User: The target is a HIT family protein from Bacteroidota: MASIFTKIINGEIPSYKIAENDQYIAILDAFPLVEGHVLVIPKQEVDKIFDLDKETYSGLMDFAYDIAKAIEKAIPCLRVGVAVVGLEVPHVHVHLVPLNSMDDINFKNPKLQLDSTQMYVIAEKIKSSL
The starting antibody Fv, numbered sequentially along each chain, is: VH: QVQLVQSGAEVKKPGASVKVSCKASGYPFTDLNIHWVRQAPGQGLEYMGWINPENGRTNYAQKFQGRVTMTRDTSISTVYMEVRRLRSDDTAVYYCATGFYFIDVWGQGTLVTVSS VL: DIVMTQSPSSLSASVGDRVTITCRASQNVEIWLHWYQHEPGKAPKLLIYAASRLQGGVTSRFSGSGSGTDFTLTISTLQPEDFATYYCLQQFSSPHTFGGGTKVDIK
How does it sit?

Model: Every structure and binding effect here is computed, not measured. In heavy-chain CDR3, F100 and Y101 rest against target loop residues S15 and Y16, while heavy-chain N33 hydrogen-bonds to the backbone of target G11 and E12. Heavy-chain F102 and light-chain I31, W32, Y49, A50 and R53 surround target F31.

User: Weaker or stronger: the candidate with light-chain F92Y?

Model: Weaker, by prediction, so the start remains the incumbent. This CDR3 phenylalanine touches target M1 and I4, and its backbone bonds to target K7. Tyrosine yields no reliable pose; perhaps its hydroxyl suits that greasy patch poorly.

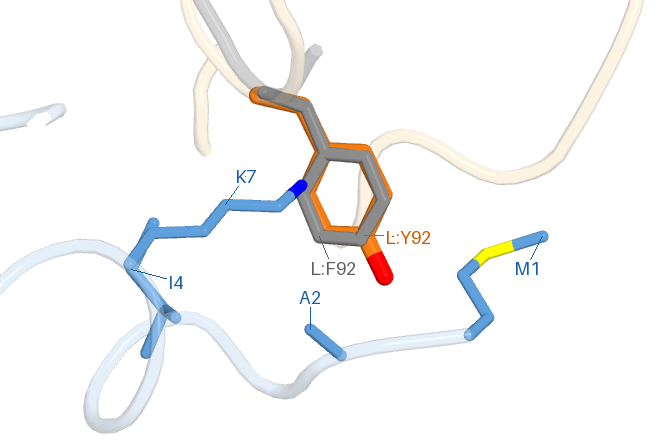
Light-chain F92Y, with the old side chain gray, the new orange, and target M1, A2, I4 and K7 blue. The close-ups each come from a single predicted structure, whose polar contacts are dashed; the discussion ignores those that don't recur across predictions.

User: Is heavy-chain F102W likely to strengthen binding?

Model: Yes, a gain is predicted, making this the incumbent. Both CDR3 residues lie against target F31, and the larger indole may cover that ring better.

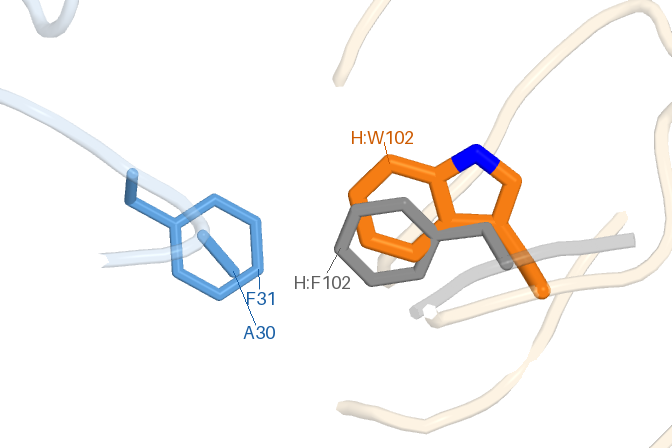
Heavy-chain F102W beside target A30 and F31.

User: Sort heavy-chain L32E: stronger binder, weaker binder, or no change.

Model: Weaker binder, as modelled, so leucine stays. This CDR1 position trades packing against target P14 for a hydrogen bond to target S116. Heavy-chain N33 also loses its bonds, and heavy-chain W50 leaves target E12, which probably outweighs the new bond.

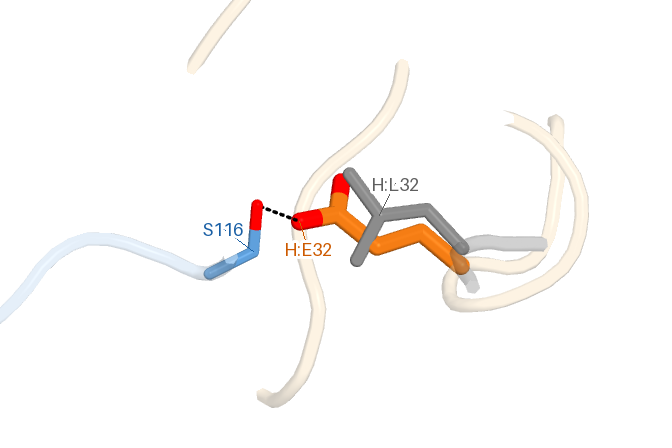
Heavy-chain L32E near target S116, with the old binder laid onto the new pose.

User: Weaker or stronger with heavy-chain F100L?

Model: Predicted weaker, and not kept. Leucine retains target Y16 but exchanges S15 for P14. Heavy-chain Y101 gains target I8 and I13 but loses S15, while heavy-chain CDR1 loses contacts with target P14 and G11. A flat ring may seat these loops better.

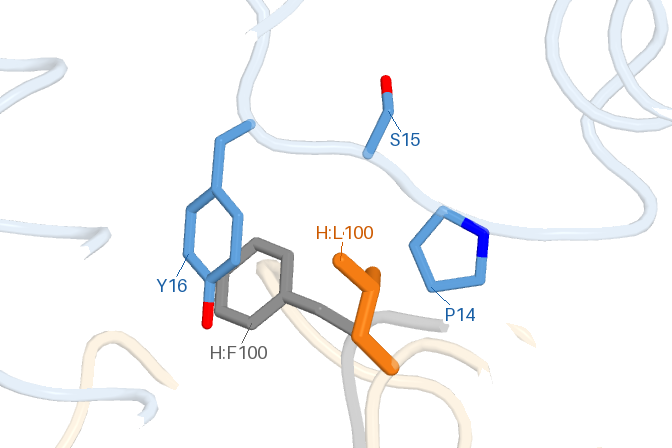
Heavy-chain F100L with target P14, S15 and Y16.

User: Is heavy-chain Y101L with light-chain I31V/Y49F likely to strengthen binding?

Model: No, it is expected to weaken it greatly, and the incumbent stands. Heavy-chain Y101 contacts target S15, Y16 and A30 and bonds to the target's L28 backbone; both light-chain residues touch target F31. The candidate cannot be placed confidently, and no single edit can be blamed.

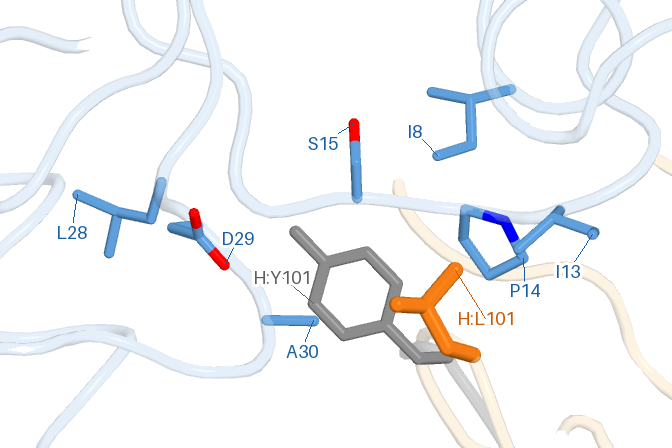
Heavy-chain Y101L laid onto the earlier pose, near target I8, S15, L28 and A30.

User: Which bin for heavy-chain F100Y: stronger, weaker, or no change?

Model: Much stronger, by prediction, and it becomes the incumbent. The ring keeps target S15 and Y16, while heavy-chain Y101 gains target I8 and light-chain F92 adds packing against target K7. The hydroxyl shows no bond of its own, so the contacts only partly explain the gain.

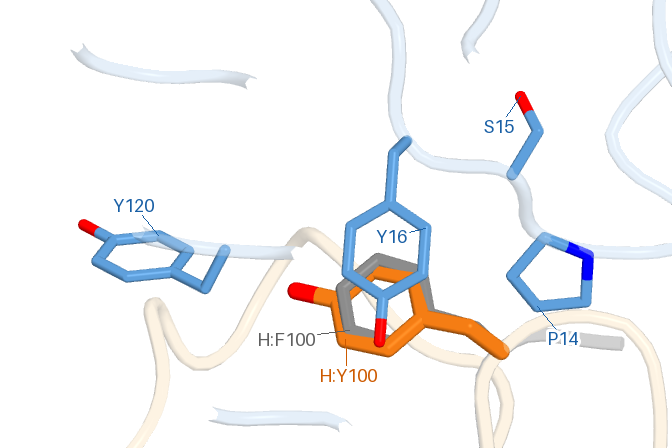
Heavy-chain F100Y with target P14, S15, Y16 and Y120.

User: Weaker or stronger: the binder with heavy-chain N33R?

Model: Far weaker, as computed, so asparagine stays. It bonds to the backbone of target G11 and E12 and touches P14. Arginine gives no dependable pose, plausibly being too long for such a close fit.

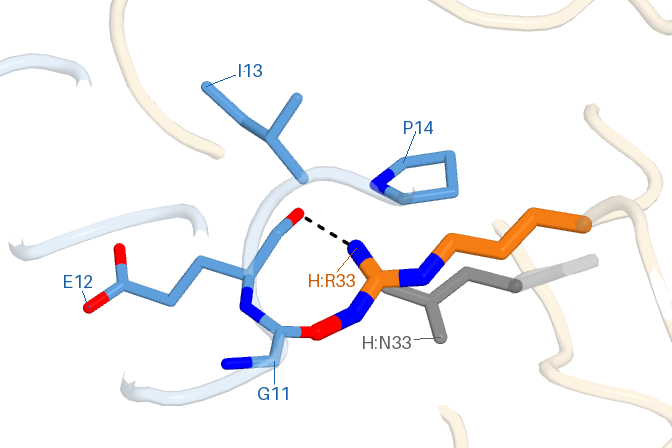
Heavy-chain N33R with target G11, E12, I13 and P14.

User: Is light-chain S94N likely to help?

Model: No, predicted binding weakens, and the edit is dropped. This CDR3 serine nestles against target E12, bonding through both backbone and side chain. Asparagine keeps only a side-chain bond, suggesting that the smaller residue fits more closely.

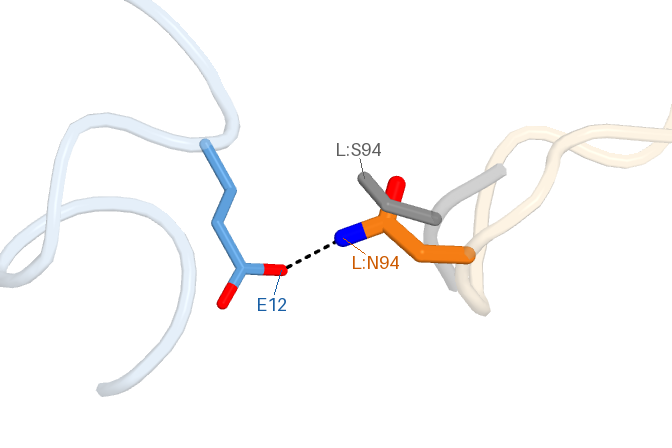
Light-chain S94N beside target E12.

User: Sort heavy-chain L32V: stronger, weaker, or no change.

Model: Weaker in the model, so the incumbent holds. Both residues touch target P14, leaving the loss unexplained by contacts, though shorter valine may fit less snugly.

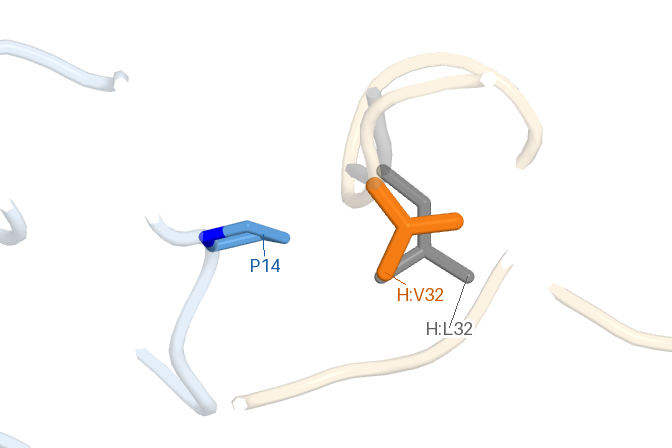
Heavy-chain L32V beside target P14.

User: Weaker or stronger with light-chain L54R?

Model: Neither, by prediction, so leucine remains. Either CDR2 residue bonds to target Q113 through its own backbone, which may explain why the swap matters little.

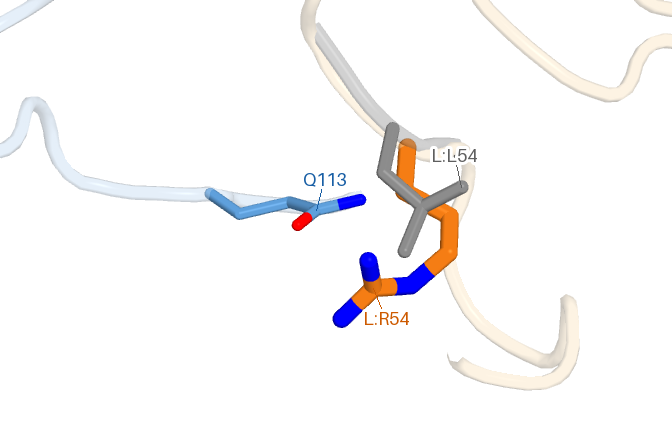
Light-chain L54R beside target Q113.

User: Is heavy-chain P28T with light-chain R53Y/H96R likely to strengthen binding?

Model: Yes, that is the prediction, and all three enter the incumbent. Light-chain Y53 in CDR2 keeps target F31 and K111, adds Q113, and removes a positive charge beside that lysine. Heavy-chain T28 gives up proline's contact with target Y120, and light-chain position 96 only grazes the target either way. Light-chain F92 loses packing against target I4 and K7, and light-chain S94 its backbone bond to target E12. Relieved repulsion could explain the gain, but no edit is isolated.

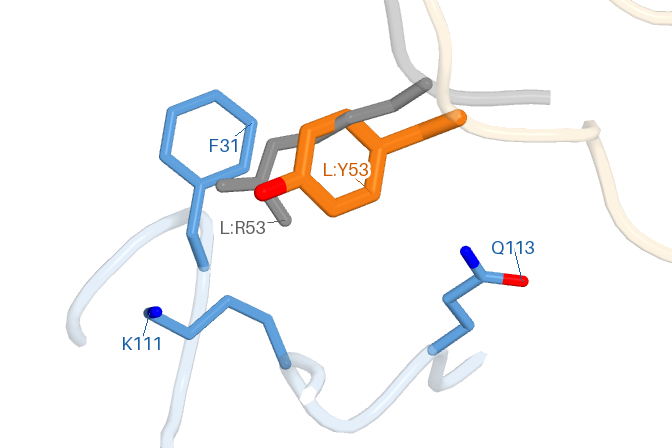
Light-chain R53Y with target F31, K111 and Q113.

User: Which bin for heavy-chain Y101L alone: stronger, weaker, or no change?

Model: Far weaker, as modelled, and discarded. The incumbent's tyrosine contacts target I8, S15, Y16 and A30 and bonds to the target backbone at P14, Y16 and L28. Leucine yields no reliable pose, probably because it lacks both ring and hydroxyl.

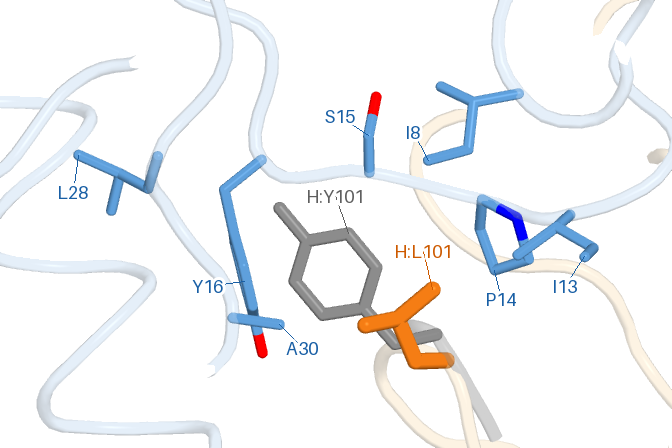
Heavy-chain Y101L with target I8, P14, S15, Y16, L28 and A30.

User: Weaker or stronger: the candidate with light-chain S93D?

Model: Neither, as computed, so serine stays. This CDR3 residue skims target M1 and K7, whereas aspartate rests against M1. No salt bridge to the lysine appears, so the charge may have little to offer.

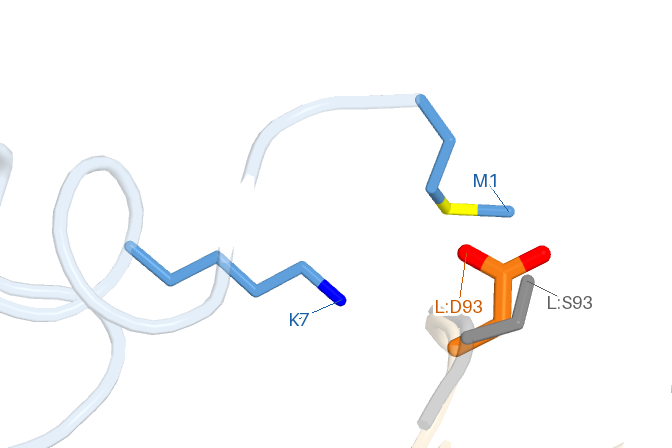
Light-chain S93D with target M1 and K7.

User: Is heavy-chain R57K/G99A/Y101R likely to strengthen binding?

Model: No, a large loss is predicted, and none is kept. In the incumbent, heavy-chain R57 in CDR2 bonds to the backbone of target N10, and heavy-chain G99 brushes target P14. The candidate has no trustworthy pose. Putting a charge in the tyrosine's largely nonpolar site is a plausible cause, though untested alone.

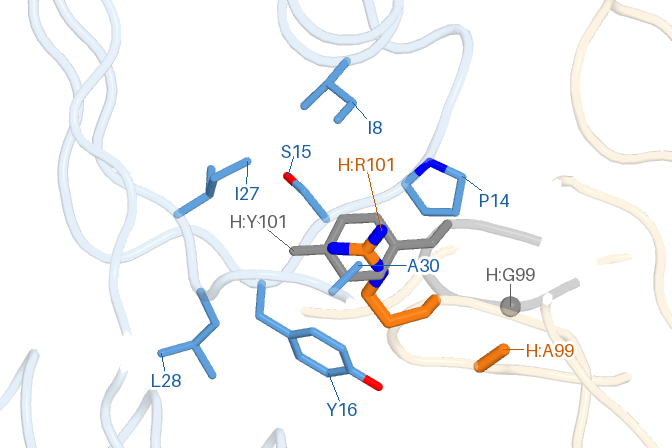
Heavy-chain G99A/Y101R with target I8, P14, Y16, L28 and A30.

User: Sort heavy-chain Y100N: stronger, weaker, or no change.

Model: Much weaker, by prediction, so tyrosine stays. Its ring lies against target S15 and Y16, while the candidate cannot be placed reliably. A small amide probably cannot replace that broad surface.

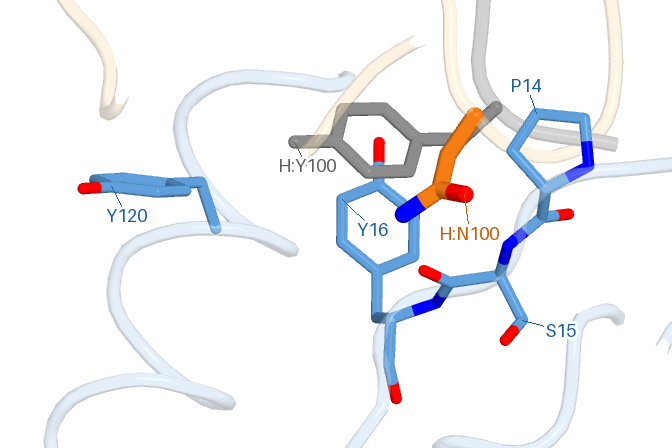
Heavy-chain Y100N with target P14, S15, Y16 and Y120.

User: Weaker or stronger with heavy-chain D31S/Y100M and light-chain Y49W?

Model: Far weaker in the model, leaving the incumbent unchanged. Beforehand, heavy-chain D31 grazes target P14, heavy-chain Y100 meets target S15 and Y16, and light-chain framework Y49 touches target F31. Afterwards no dependable pose emerges. Losing the ring at heavy-chain 100 fits the earlier losses, but the other edits may contribute.

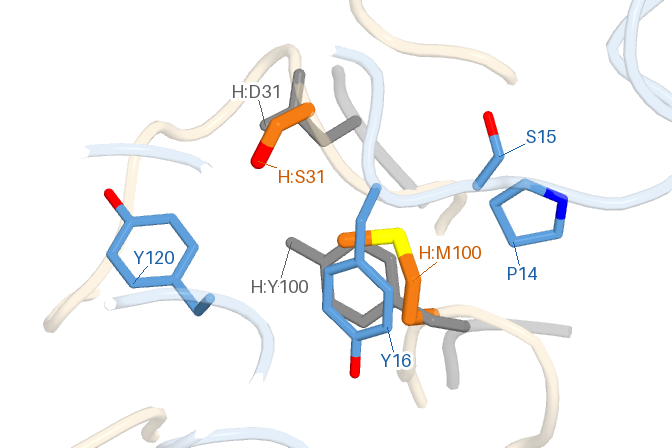
Heavy-chain D31S/Y100M with target P14, S15, Y16 and Y120.

User: Is heavy-chain R57N/G99T with light-chain L54M likely to help?

Model: No, expected binding falls sharply, and the incumbent holds. The arginine bonds to target N10, while the glycine and leucine only skim target P14 and Q113, respectively. The candidate's pose is uncertain. Asparagine may fall short, or threonine may crowd the loop, but the effects cannot be separated.

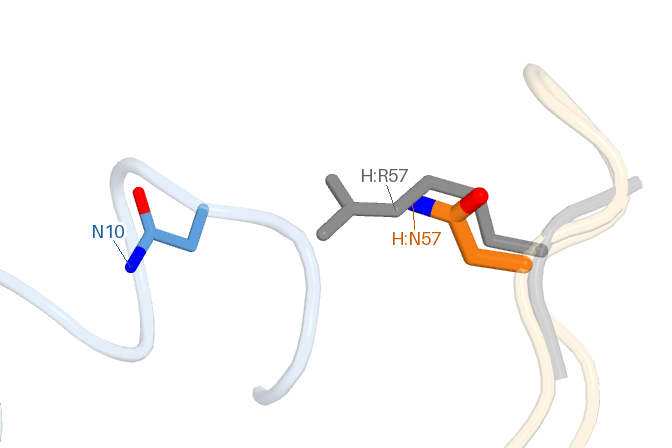
Heavy-chain R57N laid onto the earlier pose, beside target N10.

User: Which design comes out best, and what does this target want?

Model: The best carries heavy-chain P28T/F100Y/F102W and light-chain R53Y/H96R: VH: QVQLVQSGAEVKKPGASVKVSCKASGYTFTDLNIHWVRQAPGQGLEYMGWINPENGRTNYAQKFQGRVTMTRDTSISTVYMEVRRLRSDDTAVYYCATGYYWIDVWGQGTLVTVSS VL: DIVMTQSPSSLSASVGDRVTITCRASQNVEIWLHWYQHEPGKAPKLLIYAASYLQGGVTSRFSGSGSGTDFTLTISTLQPEDFATYYCLQQFSSPRTFGGGTKVDIK

It is predicted to bind far better than the start, with a confidently modelled interface.

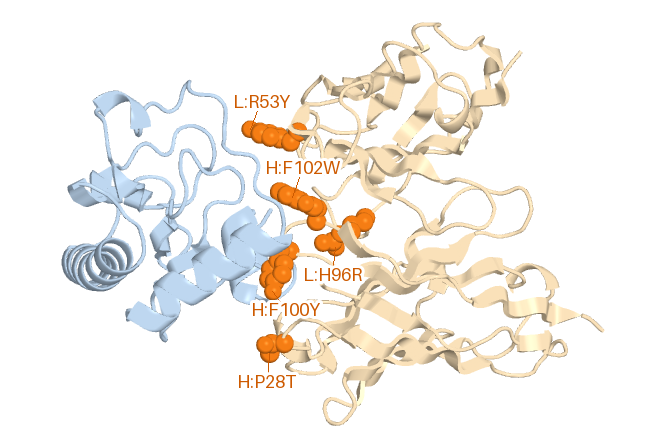
The final complex, with the target pale blue, the binder pale orange, and side chains changed from the start as orange spheres.

The predictions favor an aromatic heavy-chain CDR3: tyrosine at 100 against target S15 and Y16, tyrosine at 101 for packing and bonds to the target backbone, and tryptophan at 102 against target A30 and F31. Light-chain I31, W32, Y49, A50 and Y53 complete the largely nonpolar surround of target F31, although the tyrosine at 53 is supported only as part of a combination.

Along target G11 to P14, they favor leucine at heavy-chain 32 and compact hydrogen-bonding residues, namely heavy-chain N33 and light-chain S94. Near the target's N-terminus, they prefer phenylalanine to tyrosine at light-chain 92. They argue against removing the rings at heavy-chain 100 or 101, shortening or charging heavy-chain 32, and enlarging those compact polar residues, while added charge at light-chain 54 or 93 brings no predicted benefit.